The site on this Omp16-like outer membrane lipoprotein from Bacteroidota poses a mixed chemical problem: strands offer backbone hydrogen bonds, while apolar side chains lie among lysines, arginines and glutamates that are costly to bury without a partner. The binder is a 67-residue miniprotein. All structures and binding changes here come from computation, and none has been observed in an experiment.

Target sequence: MKTSLFQTAALSLALVATGVNAYHTAPAIAAISKAKNLKNTDAEAAVIDRLEYDFAKATIRDDYYQDLDQLASTIVNEKYAISLRGHADSIGNYVANWKLSDKRALEVKEYLVQKGVDEKRIVTTPYGSTEPIATNKTPEGRQKNRRVEVKLRKLNE

Starting binder: MLRARIEIRIKIKNKPQPIWVSVSGVSFELKSPESLAEYISEAIKVMAEFFPLDDEDAEVEVEVKEV

In silico complex, binder last:
């Protein structure tokens, strides 16, 4: 059984900051090993699991802010981590869709941080247009694809 | 005062597209190499809640950018 799961992990840090010494990656590797011992706790507090967006916009629709406020309170009070997974429809090129999906996820993150969520508890992942959940050939399908997906995990320990 | 943005990226092989996951702070006052290591360690723990970092297909890249 392999115990090292990051065969190509390069945790060497090249810091541009002045005065920073060479950095050891042992604490990061230890954190990865401890994460293996953490069983996923499927505590799902699903006030909101998806935000939809207008074409080419990263603006959070007004209808979501109350749900986001409740989500932020849950994360703060219950020690959750949150994954925000940004998506775009297929209109536009790959780079533009990747950047748009990133911006969508980041704007939700920034709102949650404004509401008191620790940024270290928030993971963002831009998917661009690579993970559609509906056809891109209709306006209705594209609307479903323009989204940020929300996943919660309760932090153990 | 020196500030850093830390971007931790995970590349998972055996997918049609690499999955890039980011945990970054808006700002982080860099006090010492040890405080940076602690920050990265905490970020990786959070990433591990959502992505199988113990998978032999995962590759972790860490990028620190000066703000």
């Amino acid at each position: 059984m392999k115990t090292s799961l990051f065969q190509t992990a390069a945790l060497s840090l090249a810091l541009v900051a002045t005065g920073v010494n060479a950095y050891h990656t042992a604490p990061a590797i230890a954190a990865i090993s401890k994460a293996k011992n953490l069983k996923n706790t499927d505590a799902e507090a699903a006030v909101i699991d998806r935000l939809e967006y207008d074409f080419a916009k990263a603006t959070i629709r007004d209808d979501y802010y109350q749900d986001l406020d409740q989500l932020a309170s849950t994360i703060v009070n219950e020690k959750y981590a949150i994954s925000l997974r940004g998506h775009a429809d297929s209109i536009g090129n790959y780079v533009a869709n990747w950047k748009l999906s990133d911006k969508r996820a980041l704007e939700v993150k920034e709102y949650l941080v404004q509401k008191g969520v620790d940024e270290k508890r928030i993971v963002t992942t831009p998917y661009g247009s690579t993970e559609p959940i509906a056809t891109n050939k209709t306006p209705e399908g594209r609307q479903k694809n323009r989204r940020v997906e929300v996943k919660l995990r309760k932090l153990n320990e | 005062m020196l500030r850093a943005r830390i971007e931790i990226r995970i590349k998972i092989k055996n997918k049609p597209q690499p999955i890039w996951v980011s945990v970054s702070g808006v700002s982080f006052e860099l006090k010492s190499p040890e405080s940076l290591a602690e920050y990265i360690s905490e970020a990786i723990k959070v990433m591990a809640e959502f992505f199988p970092l113990d998978d032999e297909d995962a590759e972790v890249e860490v990028e620190v950018k000066e703000v």

At the start, the binder's second strand pairs with target T124 through S22. Its helix sets Y39 and E42 against target K120, and F50 among target A81, I82, S83, V123, K151, L152 and R153. Each step makes replacements in the template, meaning the best design so far, and is compared with it.

The first step, I19->L + L30->F + E66->L, is predicted to be neutral. Leucine at loop position 19 keeps the contact with target Y127 and adds T125, while positions 30 and 66 have no lasting partner before or after. The binder shifts, and its F50 loses target K151 and L152, so gains and losses may cancel. The starting design remains the template.

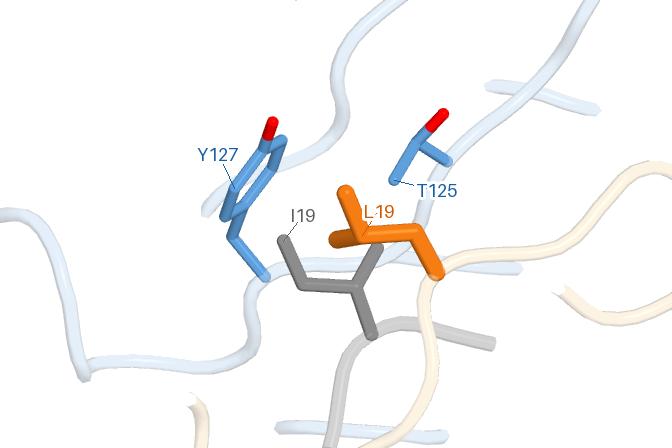
I19->L beside target T125 and Y127, with the old binder overlaid on the new pose, the old side chain gray, the new one orange and target residues blue. These views use one predicted model apiece and draw its polar contacts as dashes; the discussion ignores those that don't recur across predictions.

K45->E scores about level with the template. This helix lysine rests on target A31, whereas the glutamate forms a salt bridge with target K34. The charges match, but exposed salt bridges often yield little, and binder D54 loses target K36 as the pose moves. The replacement is not kept.

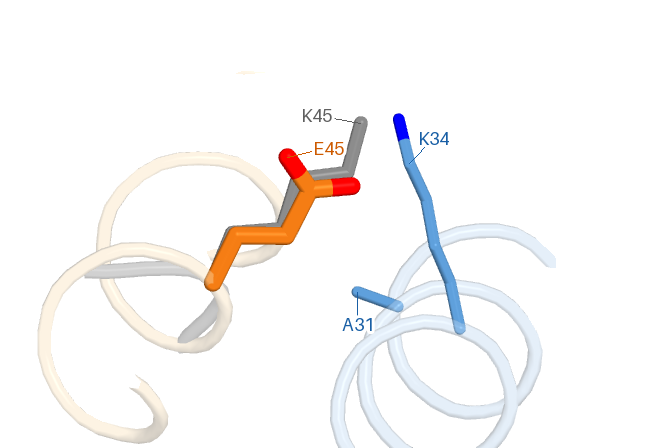
K45->E with target A31 and K34.

With L36->I, predicted binding is essentially unchanged, and the template stays. The helix residue trades target L15 for L13, one apolar neighbor for another. Elsewhere, binder F51 gains target R85 while binder V21 leaves target V123.

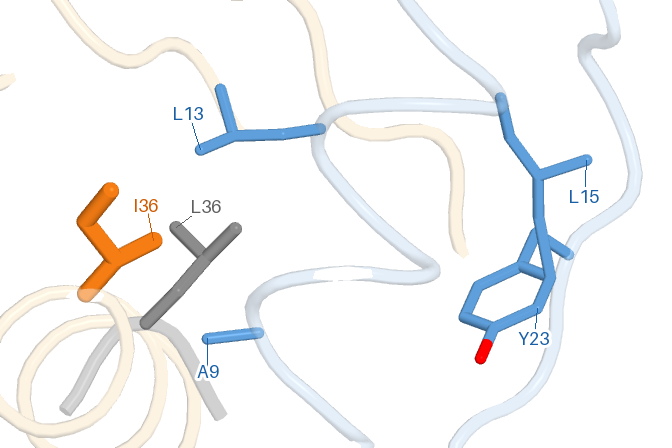
L36->I among target A9, L13, L15 and Y23.

W20->Y + V21->P + V26->S is predicted to bind far more tightly and becomes the template. Position 20 only grazes the target with either ring, and proline 21 keeps target T125 while giving up V123. The clearest change is at loop position 26, where valine has no stable partner and serine hydrogen bonds to target E119 through both backbone and side chain. In the shifted pose, binder P33 meets target L13, binder M47 meets target V123, and F50 gains a backbone hydrogen bond to target R85. A hydroxyl suits a carboxylate neighbor and may explain part of the gain, but no replacement is tested alone.

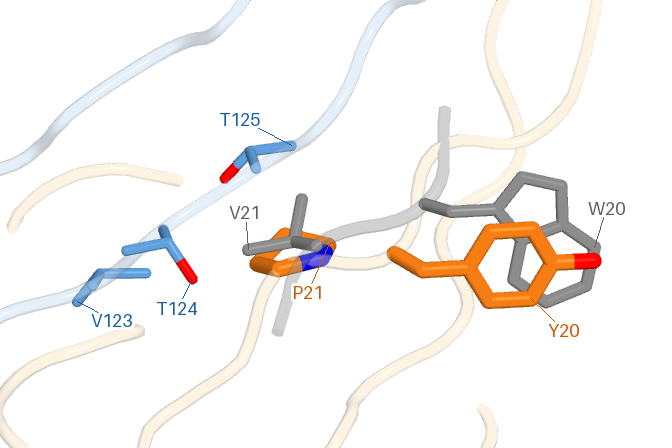
V21->P and W20->Y alongside target V123, T124 and T125.

Q17->H is predicted to be neutral and is not adopted. Glutamine and histidine both lie against target Y94 from this loop, so the ring seems to offer nothing beyond the amide. A new backbone hydrogen bond from binder G25 to target E119 brings no evident benefit.

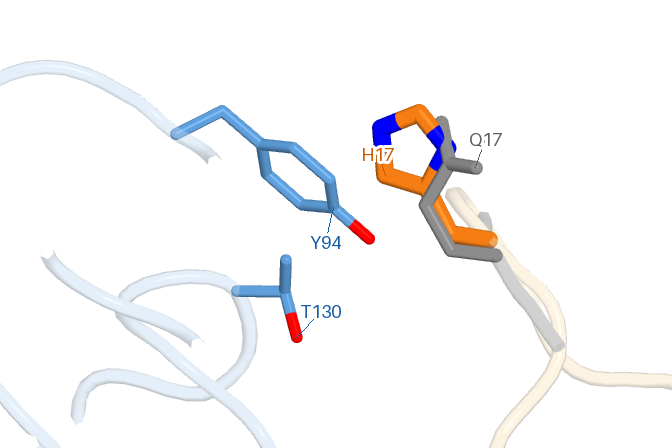
Q17->H near target Y94 and T130.

E42->T scores about the same as the template, which stays in place. Threonine touches target K120 from the helix just as glutamate does, and binder Y39 picks up a hydrogen bond to target E119. The negative charge at 42 appears dispensable despite the neighboring lysine.

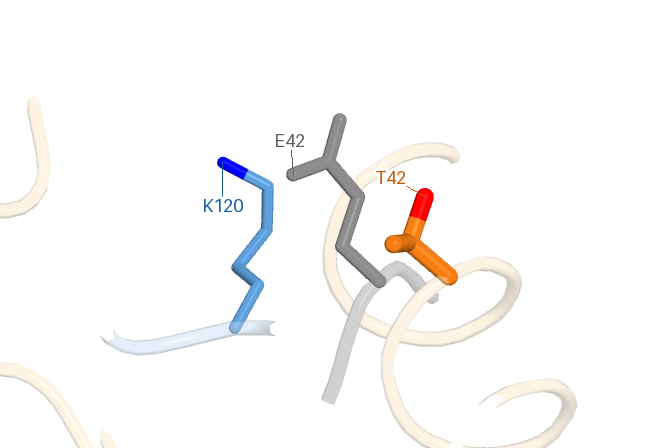
E42->T and target K120.

L53->F is predicted neither to stabilize nor to destabilize the complex. The loop leucine contacts target I29 and S33, with a backbone hydrogen bond to the latter, while phenylalanine settles on target I32. Either hydrophobic residue apparently finds a place along this stretch, and leucine is retained.

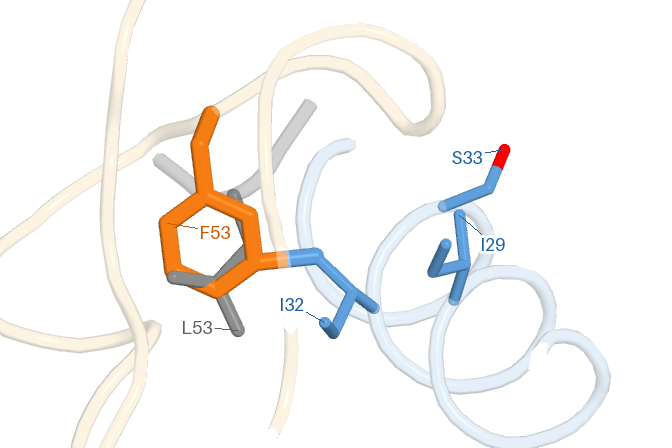
L53->F with target I29, I32 and S33.

For E42->Q, the prediction is neutral and the template is unchanged. Glutamine removes the charge and only brushes target K120, where glutamate sits against it. Together with the threonine variant, this suggests that position 42 contributes little.

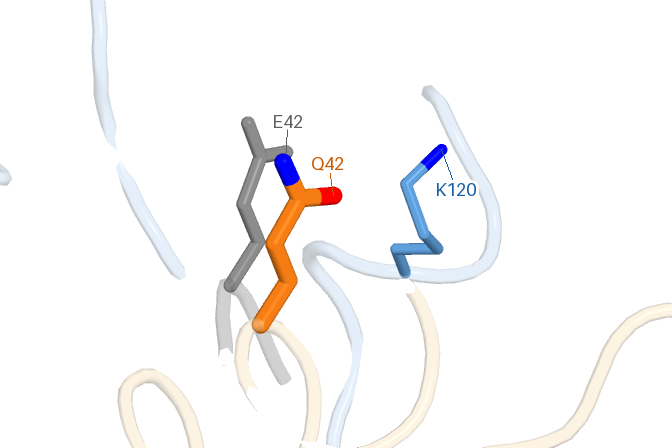
E42->Q next to target K120.

I40->L + E42->M + E49->D, all in the helix, is predicted to bind more weakly and is dropped. Position 40 goes from skimming target A9 and S12 to contacting L13, and methionine 42 stays on target K120. Glutamate 49 forms a salt bridge with target K36 and touches R153 and L155; the shorter aspartate keeps only R153 of these and adds target N40. Its reduced reach is a plausible cause, though the pose also moves and binder P33 loses target L13.

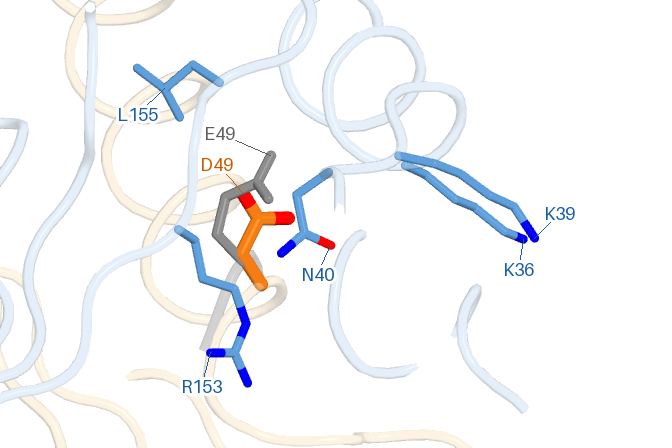
E49->D amid target K36, K39, N40, R153 and L155.

S22->N + S24->A + L30->E scores far below the template. Asparagine 22 preserves the backbone pairing with target T124. Serine 24 hydrogen bonds to target K109 through backbone and side chain, and alanine loses both bonds, although binder V23 gains one to that lysine. Glutamate 30 gives up a faint contact with target V16, and binder S26 loses its backbone bond to target E119. Disruption of this polar network probably matters, but the combined step cannot establish it.

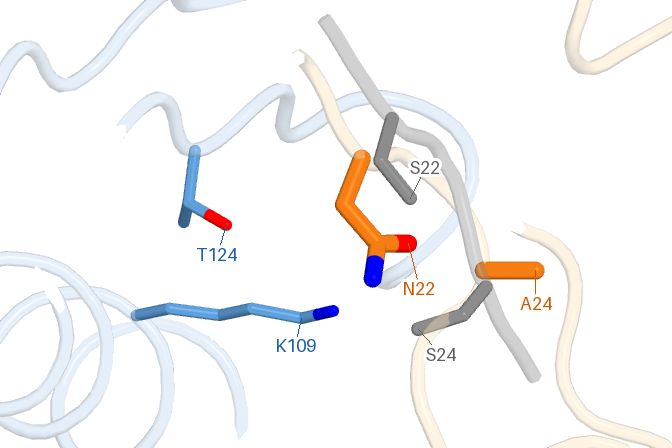
S22->N and S24->A with target K109 and T124.

L36->M + D55->G + E63->I is predicted to be deleterious. Helix residue 36 loses target S12 and L13, and position 63 in the third strand loses target N21. Loop position 55 has no persistent contact in either form, though glycine could loosen the binder itself. Binder Q17 and P33 also disengage, so the loss may be spread over several places. The template stands.

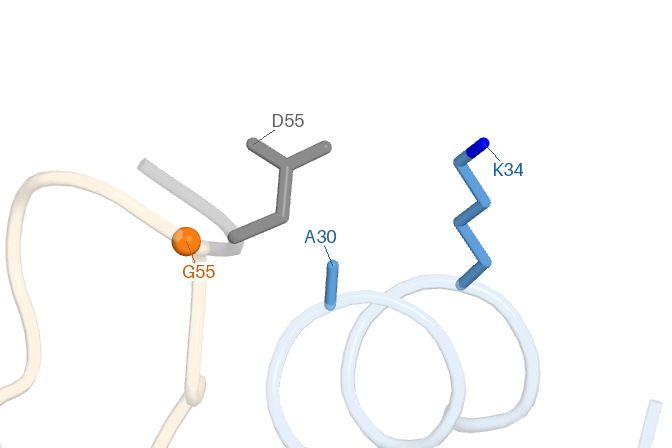
D55->G with target A30 and K34.

K15->R + S22->R + E63->R is predicted to bind about as tightly as the template and is not carried forward. Arginine 15 turns a marginal contact with target E131 into a salt bridge. Arginine 22 keeps the pairing with target T124, bridges to target D102 and lies on L106. Arginine 63 leaves target N21 and just grazes V16. The cost of ordering and desolvating long charged side chains may offset the new bridges. Position 22 evidently has room for more than serine.

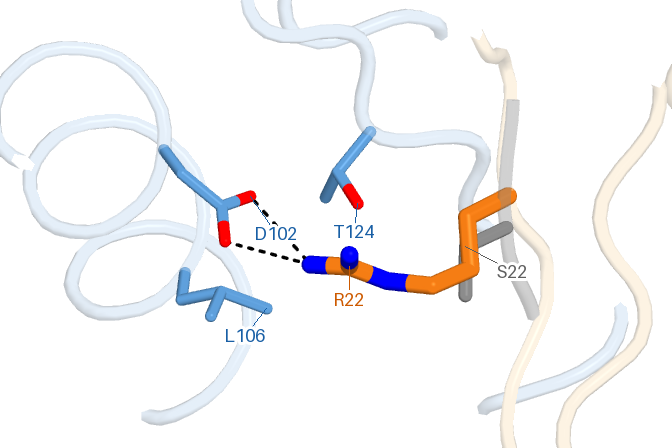
S22->R beside target D102, L106 and T124.

F50->Q + F51->E + V64->S is predicted to destabilize the complex greatly and is discarded. In the template, F50 nests among target strand residues including I82, V123 and L152, F51 lies on target R85 and T125, and V64 touches target V16. The variant cannot be placed reliably, so its contacts are unknown. Making these apolar residues polar likely removes much of the hydrophobic anchoring, but their individual shares cannot be separated.

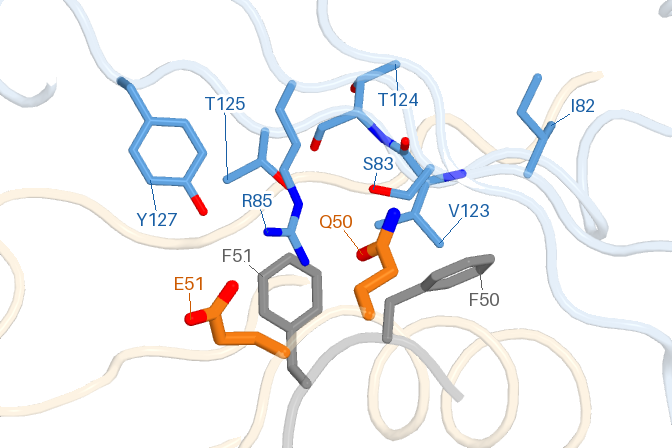
F50->Q and F51->E, with the variant overlaid on the earlier pose, near target I82, S83, R85, V123 and T125.

G25->L + I44->K + V46->I scores on a par with the template, which is retained. Glycine 25 in the second strand scarcely reaches target E119, whereas leucine lies against both E119 and K120. In the helix, lysine 44 loses the isoleucine's contact with target I29, and isoleucine 46 adds target L155 to A81 and R121. The added and lost packing may balance.

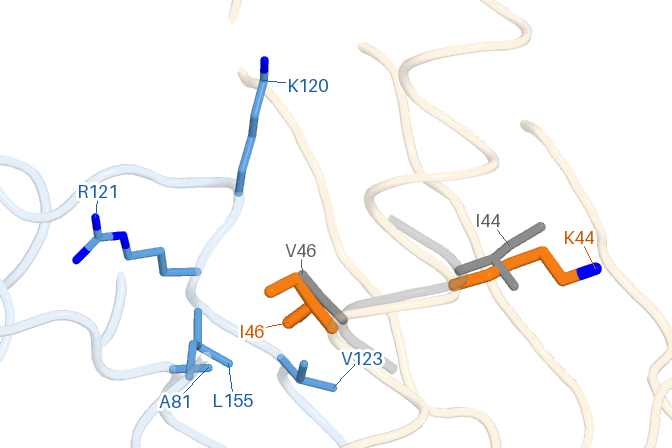
V46->I and I44->K, with the old binder overlaid on the new pose, near target A81, K120, R121, V123 and L155.

N14->H makes no appreciable difference to predicted binding. Both loop residues hydrogen bond to target E131, consistent with either serving as a donor to the carboxylate. Asparagine stays.

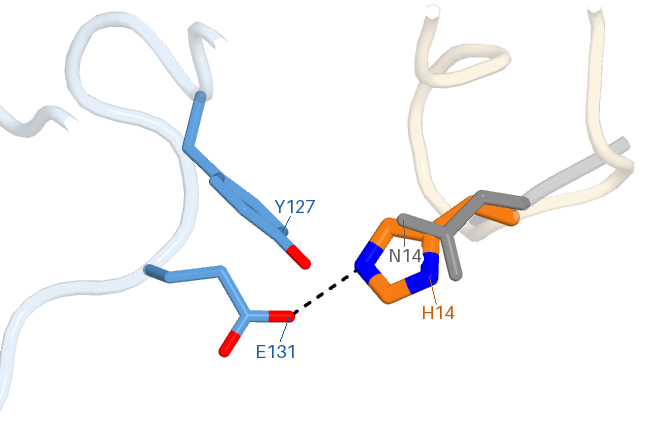
N14->H with target Y127 and E131.

N14->L + Y39->K + A48->K is predicted to bind far more weakly and is set aside. Unlike histidine, leucine 14 has no side-chain donor, and the bond to target E131 disappears. Lysine 39 loses the tyrosine's contact with target K120, perhaps through charge repulsion. Lysine 48 rests on target I32, which alanine hardly reaches. The binder shifts, and its S24 loses the backbone bond to target K109. Any of these replacements could contribute to the drop.

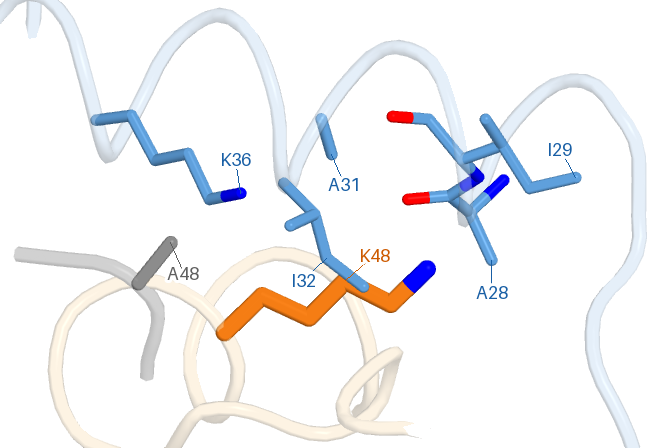
A48->K among target A28, I29, A31, I32 and K36.

G25->L on its own is predicted to stabilize the complex and gives the new template. Leucine again lies against target E119 and K120, probably covering the apolar stems of these charged residues, which glycine cannot do. Binder S22 gains a further hydrogen bond to target T124, while binder E42 releases target K120. Because the same leucine is neutral alongside I44->K + V46->I, that pair seems to have masked its benefit.

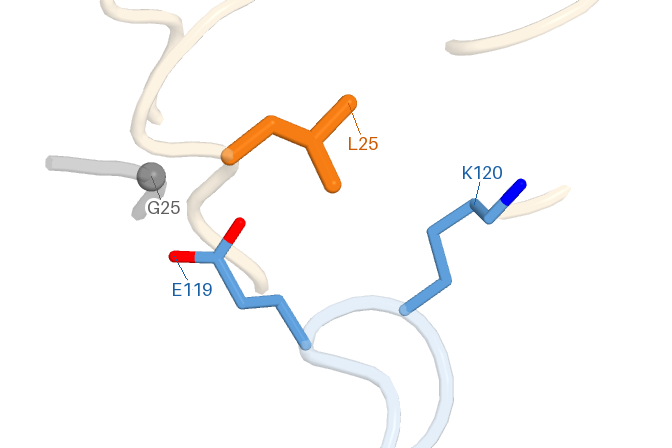
G25->L beside target E119 and K120.

R9->V + L53->Q + V64->N is predicted to be strongly deleterious, leaving the template in place. Position 9 in the first strand loses only a glancing contact with target Y23, and glutamine 53 leaves target I32. Valine 64 touches target V16 and pairs its backbone with target A22, whereas asparagine does neither. New salt bridges from binder R5 and K15 to target D102 and E131, respectively, do not compensate. Both steps that make position 64 polar fare very poorly, although neither isolates it.

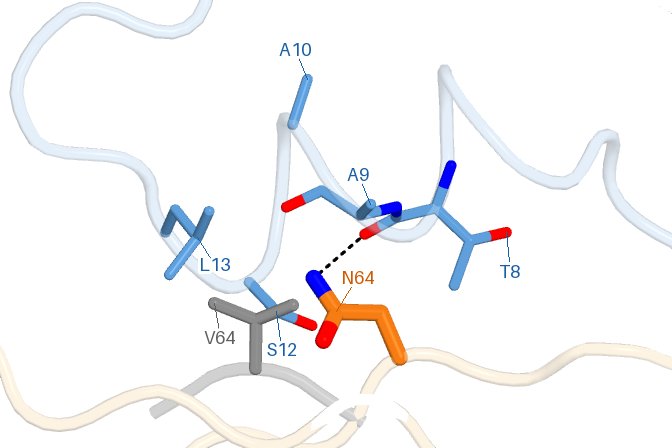
V64->N, with the old binder overlaid on the new pose, near target T8, A9, A10, S12 and L13.

L2->M + P21->T + L30->I scores far below the template. The loop leucines 2 and 30 both touch target V16, with 30 also on target L13, and neither replacement holds a lasting contact. Threonine 21 exchanges the proline's packing on target T125 for a hydrogen bond and reaches target V123. Nearby, binder N14, P16 and I19 lose target E131, T130 and Y127, respectively. Proline may help hold that loop in shape, but the lost leucine contacts could matter as much.

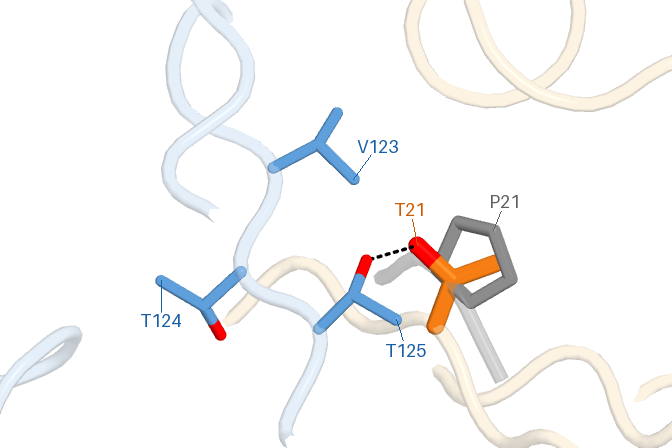
P21->T alongside target V123, T124 and T125.

The best design overall carries W20->Y + V21->P + G25->L + V26->S. It is predicted to bind far more tightly than the start, with a confidently modelled interface.

Final binder: MLRARIEIRIKIKNKPQPIYPSVSLSSFELKSPESLAEYISEAIKVMAEFFPLDDEDAEVEVEVKEV

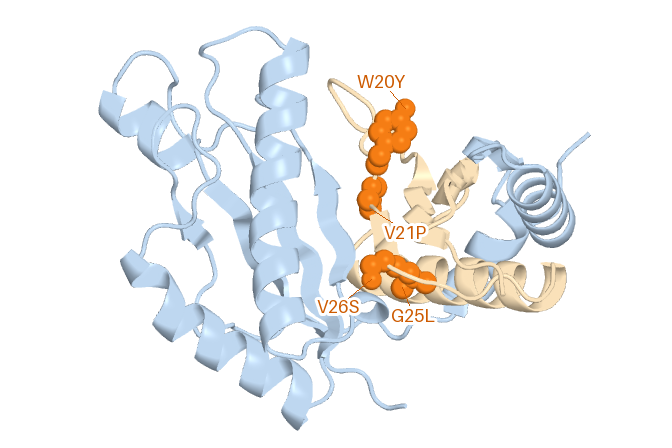
The whole final complex, with the target pale blue, the binder pale orange and side chains that differ from the start as orange spheres.

The predictions favor a binder that pairs its second strand with target T124 and surrounds that pairing with complementary side chains. On the binder, this means serine at 24 for target K109, leucine at 25 across target E119 and K120, serine at 26 for target E119, proline at 21 on target T125, and a hydrogen-bond donor at 14 for target E131. Only the benefit of L25 is shown in isolation. The modelled apolar anchors are binder F50 and F51 on the target's strands, L53 on target I32, and L2, L30 and V64 around target V16, with the third strand pairing along target A22, H24 and A26.

Binder positions 17 and 42 tolerate the single replacements tried, and extra salt bridges bring no predicted gain. The changes to avoid, all inferred from combined steps, are making the apolar anchors polar, removing the hydrogen-bonding groups at 14 and 24, shortening E49, placing a lysine opposite target K120, and disturbing P21 together with the leucines at 2 and 30.